Engineer: The target is 50S ribosomal protein L7 from Clostridia: MDDRAIGLIGLMRRAGAIEIGEDNSGSAVSAGKAKLLLTAADASENALRHAERFTQGRRVITVPLHYTRDELGKALGIGGCSMAAVTDIGFANALMKALSEQKPEMYAQAAETIEQRQAKAARRKKETAALKGGRRNDKRRTGA

The starting nanobody is: EVQLVESGGGLVQAGGSLRLSCVASGINVRFSALAWYRQPPGNERDWVATIFLDTTQYADSVKGRFTVSRDNAKNTLYLQMNSLEPEDTATYYCWDLFKNIWGQGTLVTVSS

In silico complex, binder last:
Amino acid sequence: MDDRAIGLIGLMRRAGAIEIGEDNSGSAVSAGKAKLLLTAADASENALRHAERFTQGRRVITVPLHYTRDELGKALGIGGCSMAAVTDIGFANALMKALSEQKPEMYAQAAETIEQRQAKAARRKKETAALKGGRRNDKRRTGA
Amino acid sequence: EVQLVESGGGLVQAGGSLRLSCVASGINVRFSALAWYRQPPGNERDWVATIFLDTTQYADSVKGRFTVSRDNAKNTLYLQMNSLEPEDTATYYCWDLFKNIWGQGTLVTVSS
């Protein structure tokens, strides 16, 4: 695979881990599902104004891809795409790693932020599972 | 034609402040992905800060001391530099990430 980021975007589509287009991206952000908002390199000012409005006051990171609308559309198997929202943190982390390897000056800090968010989410998931699996059972103690 | 013109550099003592400006033409800074880079004497260019829409990002070496911002009405990108250190001495450039257009640079010298 010559471009790992493009390949990951295609896999996200197949896995149902990406919402495609302005309206679907806005809905995903509003619902708290979006982990990343992606914008094409040649997204219109109207599209970017819309993205600015629906991300206002949210913690979601908006990442400007170096891919055009046509390139992003091809990766998604459609005619063209100005923006999309990644809804899975594992895919978001993998994508940002791939992008950061290609162009660290554009993506390295966003990639670090997403990696930290994935690690924090994984820790909370482990803590929740431990609480459900055995209250006061953190060392496999025996109640006697 | 896209042009980026930096200004505001100069000589300042350690602990001082400067604000750099980057006046843009041919692009709309509101919707552009823009960055500040710096090139210390005899070294490669280092990333300093990026701004795109509501997202700002900073190199660890400048976090808490530098602030990137823009004035959309003046089509201008700013870098506010506080608590300057001699290691901040460099030529500072603004850069349009997608068009790969650089300004001419503005020299900042921080004396001990």

Analyst: Every structure and binding effect discussed here is computed rather than measured.

Engineer: Numbering sequentially along each chain, what does Y58→M in the binder's CDR2 do?

Analyst: The modelled interaction stays about the same. Neither tyrosine nor methionine keeps a steady contact with the target, which may be why the ring is dispensable. Binder N28 loses its hydrogen bond to target E45 at no evident cost. The starting design remains the running best.

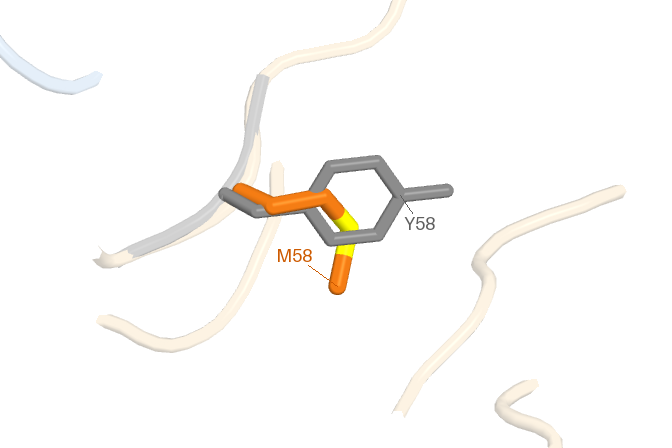
Y58→M is shown with the old binder laid onto the new pose, the old side chain gray and the new orange, with no target residue (otherwise blue) near enough to draw. These views use one predicted model apiece and draw its polar contacts as dashes; the text goes by what most predictions agree on, which may be fewer bonds.

Engineer: What about F52→H, also in CDR2?

Analyst: That is predicted to destabilize the complex. Phenylalanine rests against target T62 and P64, whereas the histidine variant cannot be placed reliably. A smaller, more polar ring probably suits the threonine methyl group and proline ring less well.

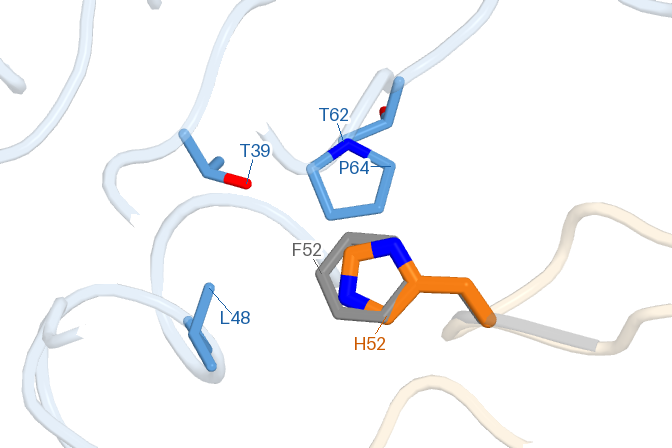
F52→H is laid onto the earlier pose beside target T39, L48, T62 and P64.

Engineer: And F31→P in CDR1?

Analyst: The modelled interaction gets much weaker. F31 lies against E45, L48 and R49 on a target helix, where its ring can cover the leucine and the carbon stems of the charged residues. Proline gives no dependable pose; it removes that broad surface and may also distort the loop.

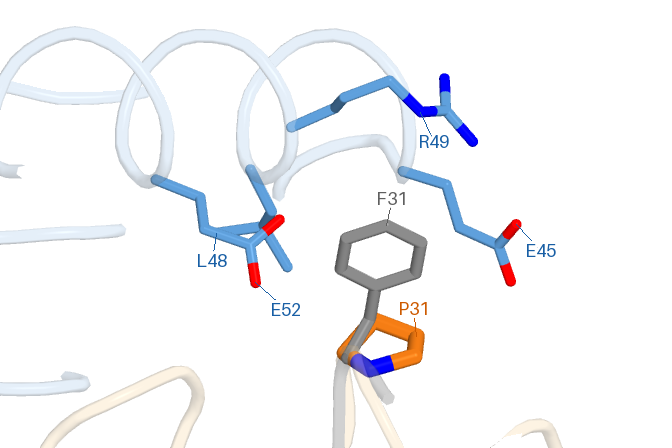
F31→P is laid onto the earlier pose beside target E45, L48, R49 and E52.

Engineer: How does F31→Q fare?

Analyst: It is predicted to destabilize the complex greatly, and its placement is uncertain. Glutamine has the length to reach the helix, but its polar amide is probably a poor substitute for a ring against target L48.

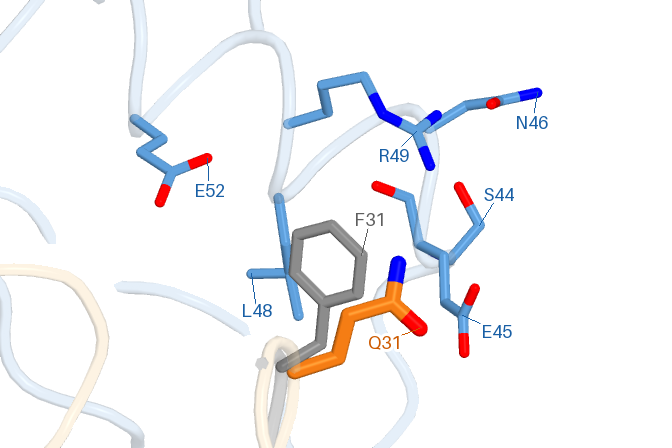
F31→Q is laid onto the earlier pose near target E45, L48, R49 and E52.

Engineer: What happens with A33→R in CDR1?

Analyst: The modelled interaction becomes far weaker. Alanine only grazes target P64, and with arginine no reliable arrangement emerges. A long, charged side chain may not fit beside that nonpolar ring.

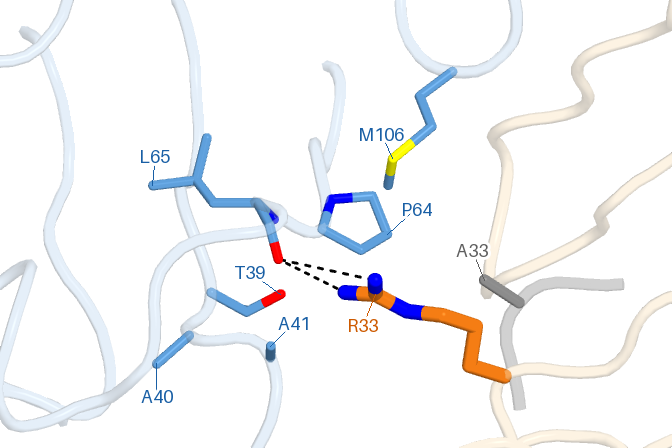
A33→R appears with target T39, A40, A41, P64, L65 and M106.

Engineer: What does F31→A do?

Analyst: A large destabilization is predicted, with no trustworthy pose. A methyl group can hardly span target E45, L48 and R49 as phenylalanine does. Since alanine adds neither polarity nor proline's backbone constraint, losing the ring itself seems costly.

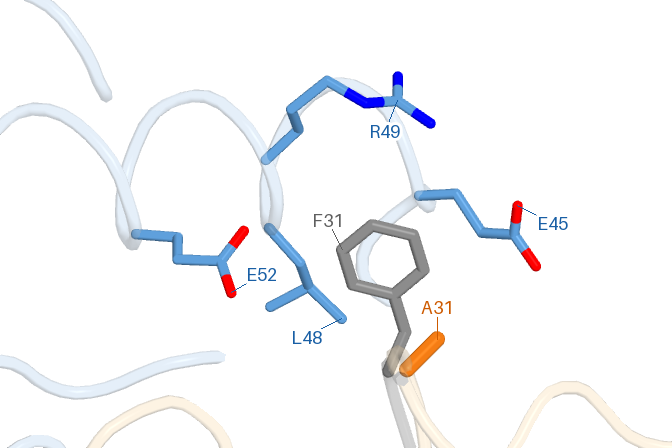
F31→A is laid onto the earlier pose beside target E45, L48, R49 and E52.

Engineer: And F31→R/L97→F, in CDR1 and CDR3?

Analyst: Together they make the modelled interaction much weaker. Beforehand, F31 covers the target helix and L97 touches target M106; afterwards, neither position can be located with confidence. Arginine could repel target R49 and phenylalanine could crowd M106, but this variant cannot separate the effects.

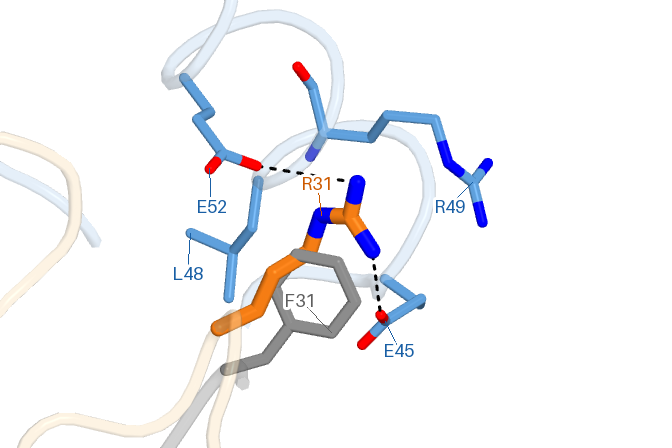
F31→R appears with target E45, L48, R49 and E52.

Engineer: What comes of L53→P in CDR2?

Analyst: It is predicted to destabilize the complex severely. Leucine only brushes target L48 and T62, so its contacts hardly explain so large an effect. The variant has no settled pose, and my inference is that proline's restricted backbone reshapes the loop carrying binder F52.

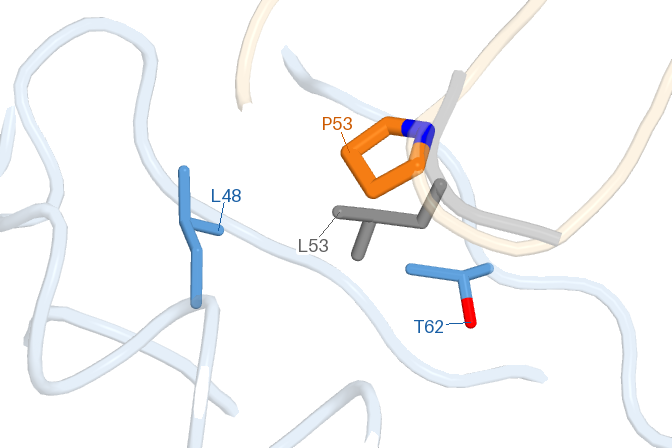
L53→P is laid onto the earlier pose beside target L48 and T62.

Engineer: How about F31→M/Y58→D, in CDR1 and CDR2?

Analyst: The modelled interaction weakens sharply, leaving the new contacts uncertain. Flexible methionine may not reproduce the flat face that F31 offers the target helix. Binder Y58 has no steady target contact, but a charge there could also matter, so neither change takes the blame alone.

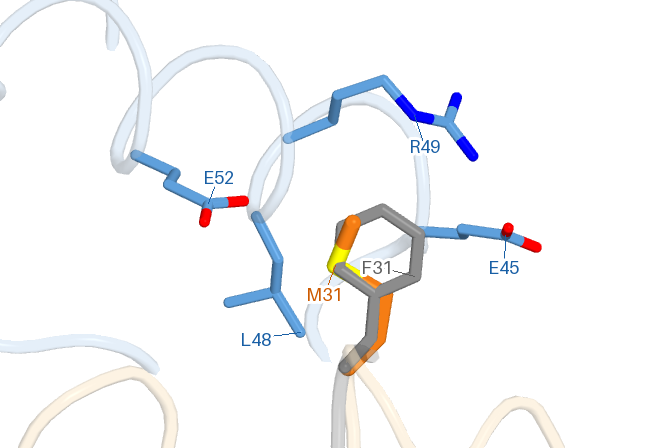
F31→M appears with target E45, L48, R49 and E52.

Engineer: What does A33→P do?

Analyst: It is predicted to stabilize the complex, and this variant becomes the running best. Where alanine only skims target P64, proline sits against it. Taken with the arginine result, this suggests room for a little more nonpolar bulk, though not for a long, charged chain. Proline may also steady CDR1.

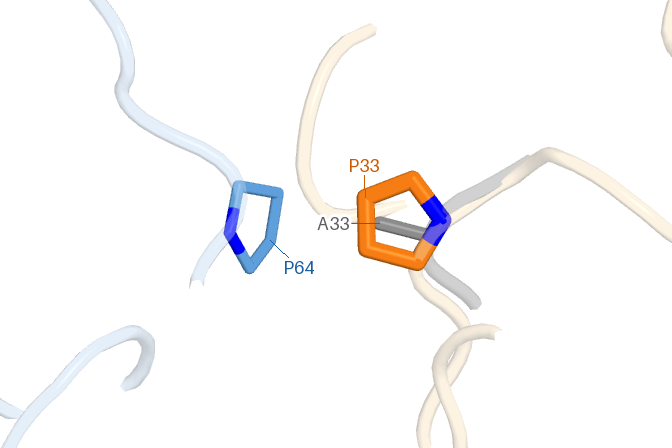
A33→P appears with target P64.

Engineer: With P33 carried forward, what about F31→M/F52→L?

Analyst: The modelled interaction gets far weaker. The variant gives up the ring against target E45, L48 and R49 and the ring against T62 and P64, and it cannot be positioned reliably. Both replacements are hydrophobic, so shape or aromatic character probably matters at one or both sites.

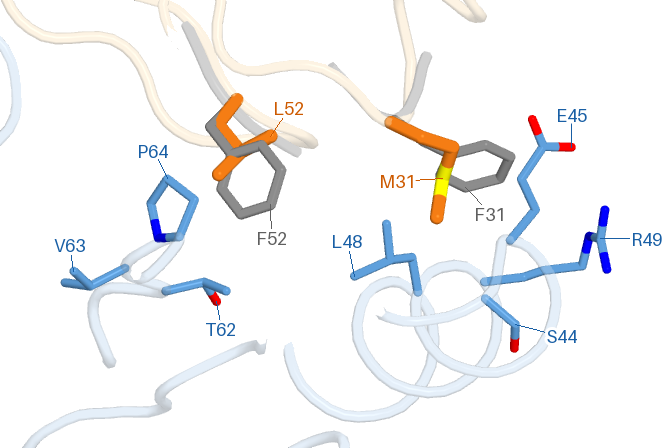
F31→M/F52→L is laid onto the earlier pose near target E45, L48, R49, T62 and P64.

Engineer: And N100→K in CDR3?

Analyst: The modelled interaction gets stronger, so K100 joins P33 in the running best. Asparagine has no steady target contact, while lysine lies near target K103, a like charge. Binder W95 also loses its contact with target E105. These contacts do not explain the gain.

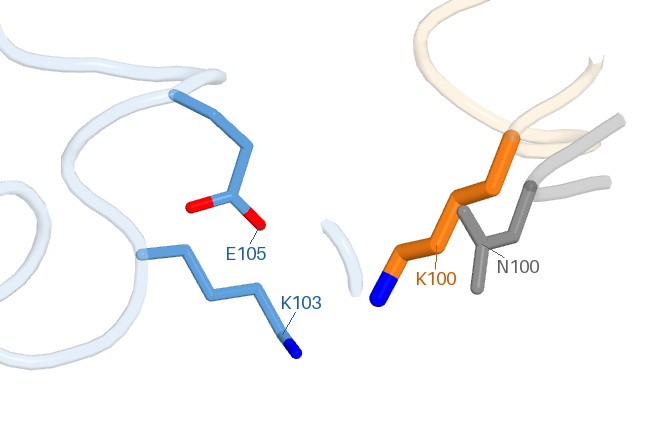
N100→K appears with target K103 and E105.

Engineer: How does F31→L fare on that background?

Analyst: It is predicted to destabilize the complex greatly. No dependable pose replaces the phenylalanine's fit against target E45, L48 and R49. Because leucine is nonpolar and is the only change, hydrophobicity alone seems insufficient here; the helix appears to favor a broad, flat ring.

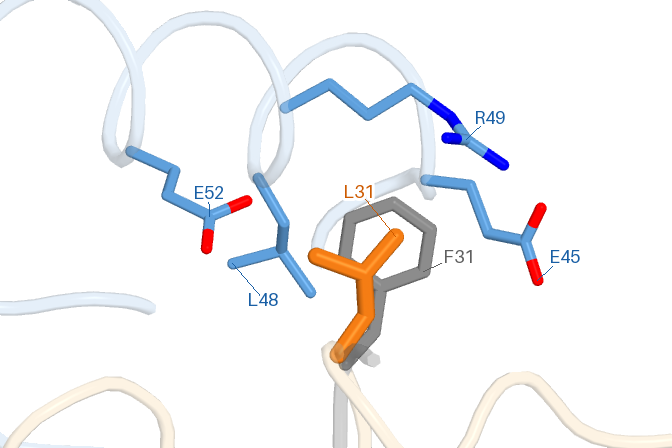
F31→L appears with target E45, L48, R49 and E52.

Engineer: What about D54→G/F98→Y, in CDR2 and CDR3?

Analyst: The modelled interaction gets much stronger, and both changes enter the running best. D54 sits near target E52, another negative charge. Glycine removes that pairing, and its backbone hydrogen-bonds to target T55 and to the backbone of target G57.

Y98 keeps the phenylalanine's contacts with target A41, P64 and M106, adds L65, and hydrogen-bonds to the L65 backbone, presumably through its hydroxyl. Elsewhere, binder R30 settles against target E52, while target T62 gains contact with binder L53 and a hydrogen bond with the binder's F52 backbone. Binder T55 loses its hydrogen bond to the T62 backbone. Charge relief and the new hydrogen bonds are both plausible causes, but neither change is tested alone.

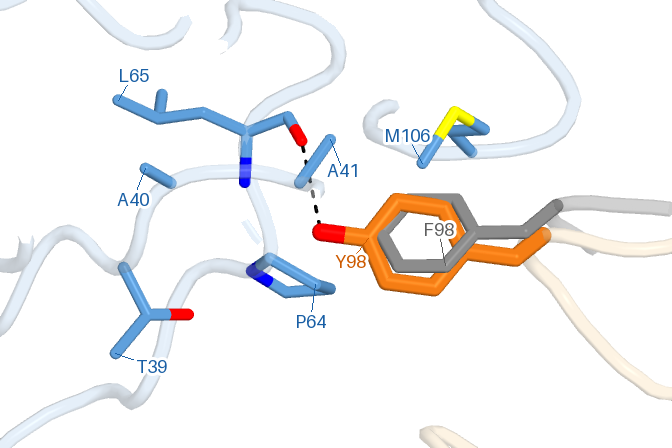
F98→Y appears with target T39, A40, A41, P64, L65 and M106.

Engineer: What does T55→V in the binder's CDR2 do?

Analyst: The modelled interaction is essentially unchanged, so the running best keeps threonine. That threonine touches target T55 and T62 and hydrogen-bonds to T62. Valine, similar in shape but lacking the hydroxyl, only rests against T62.

Binder G54 loses its hydrogen bonds, and binder L53 leaves target E52. In exchange, the L53 backbone hydrogen-bonds to target T55, binder N28 hydrogen-bonds to target E45, and binder F52 meets target T39. The gains and losses may roughly cancel.

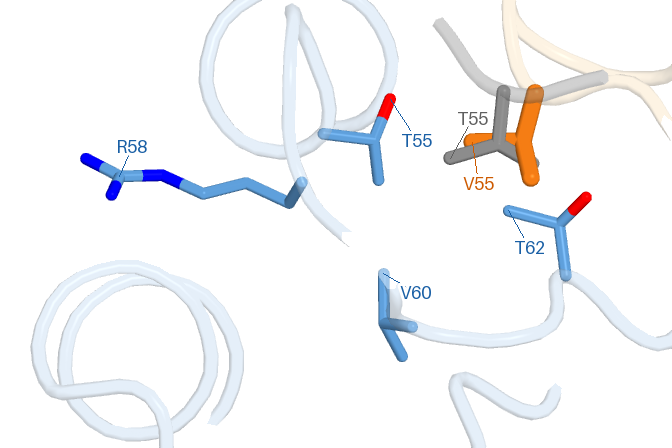
Binder T55→V appears with target T55, R58, V60 and T62.

Engineer: Which design is best overall?

Analyst: The one carrying A33→P/D54→G/F98→Y/N100→K. Its modelled interaction is much stronger than the starting design's, and its interface is predicted with confidence.

Its sequence is: EVQLVESGGGLVQAGGSLRLSCVASGINVRFSPLAWYRQPPGNERDWVATIFLGTTQYADSVKGRFTVSRDNAKNTLYLQMNSLEPEDTATYYCWDLYKKIWGQGTLVTVSS

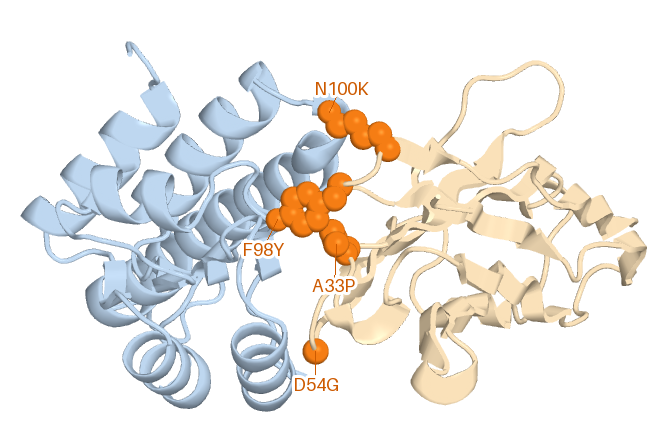
The whole final complex shows the target in pale blue and the binder in pale orange, with side chains that differ from the start as orange spheres.

Engineer: So what does this target want from a binder?

Analyst: The predictions favor an aromatic residue in each binder loop: F31 against target E45, L48 and R49; F52 against T62 and P64; and Y98 against A41, P64, L65 and M106, with a hydrogen bond to the L65 backbone. A compact proline at binder position 33 adds to the cluster around target P64.

In CDR2, they favor L53 against target L48, E52 and T62 and, at least alongside Y98, a glycine at 54 whose backbone can hydrogen-bond to the target. Positive binder residues meet the target's acidic ones in the final model: R30 and framework R70 form salt bridges with E52, and K100 forms one with E105. Binder positions 55 and 58 tolerate valine and methionine, respectively.

The predictions argue against trading the ring at binder position 31 for a small, polar or aliphatic side chain, and against histidine at 52, arginine at 33 or proline at 53. Less certainly, they also disfavor a negative charge at 54, beside target E52.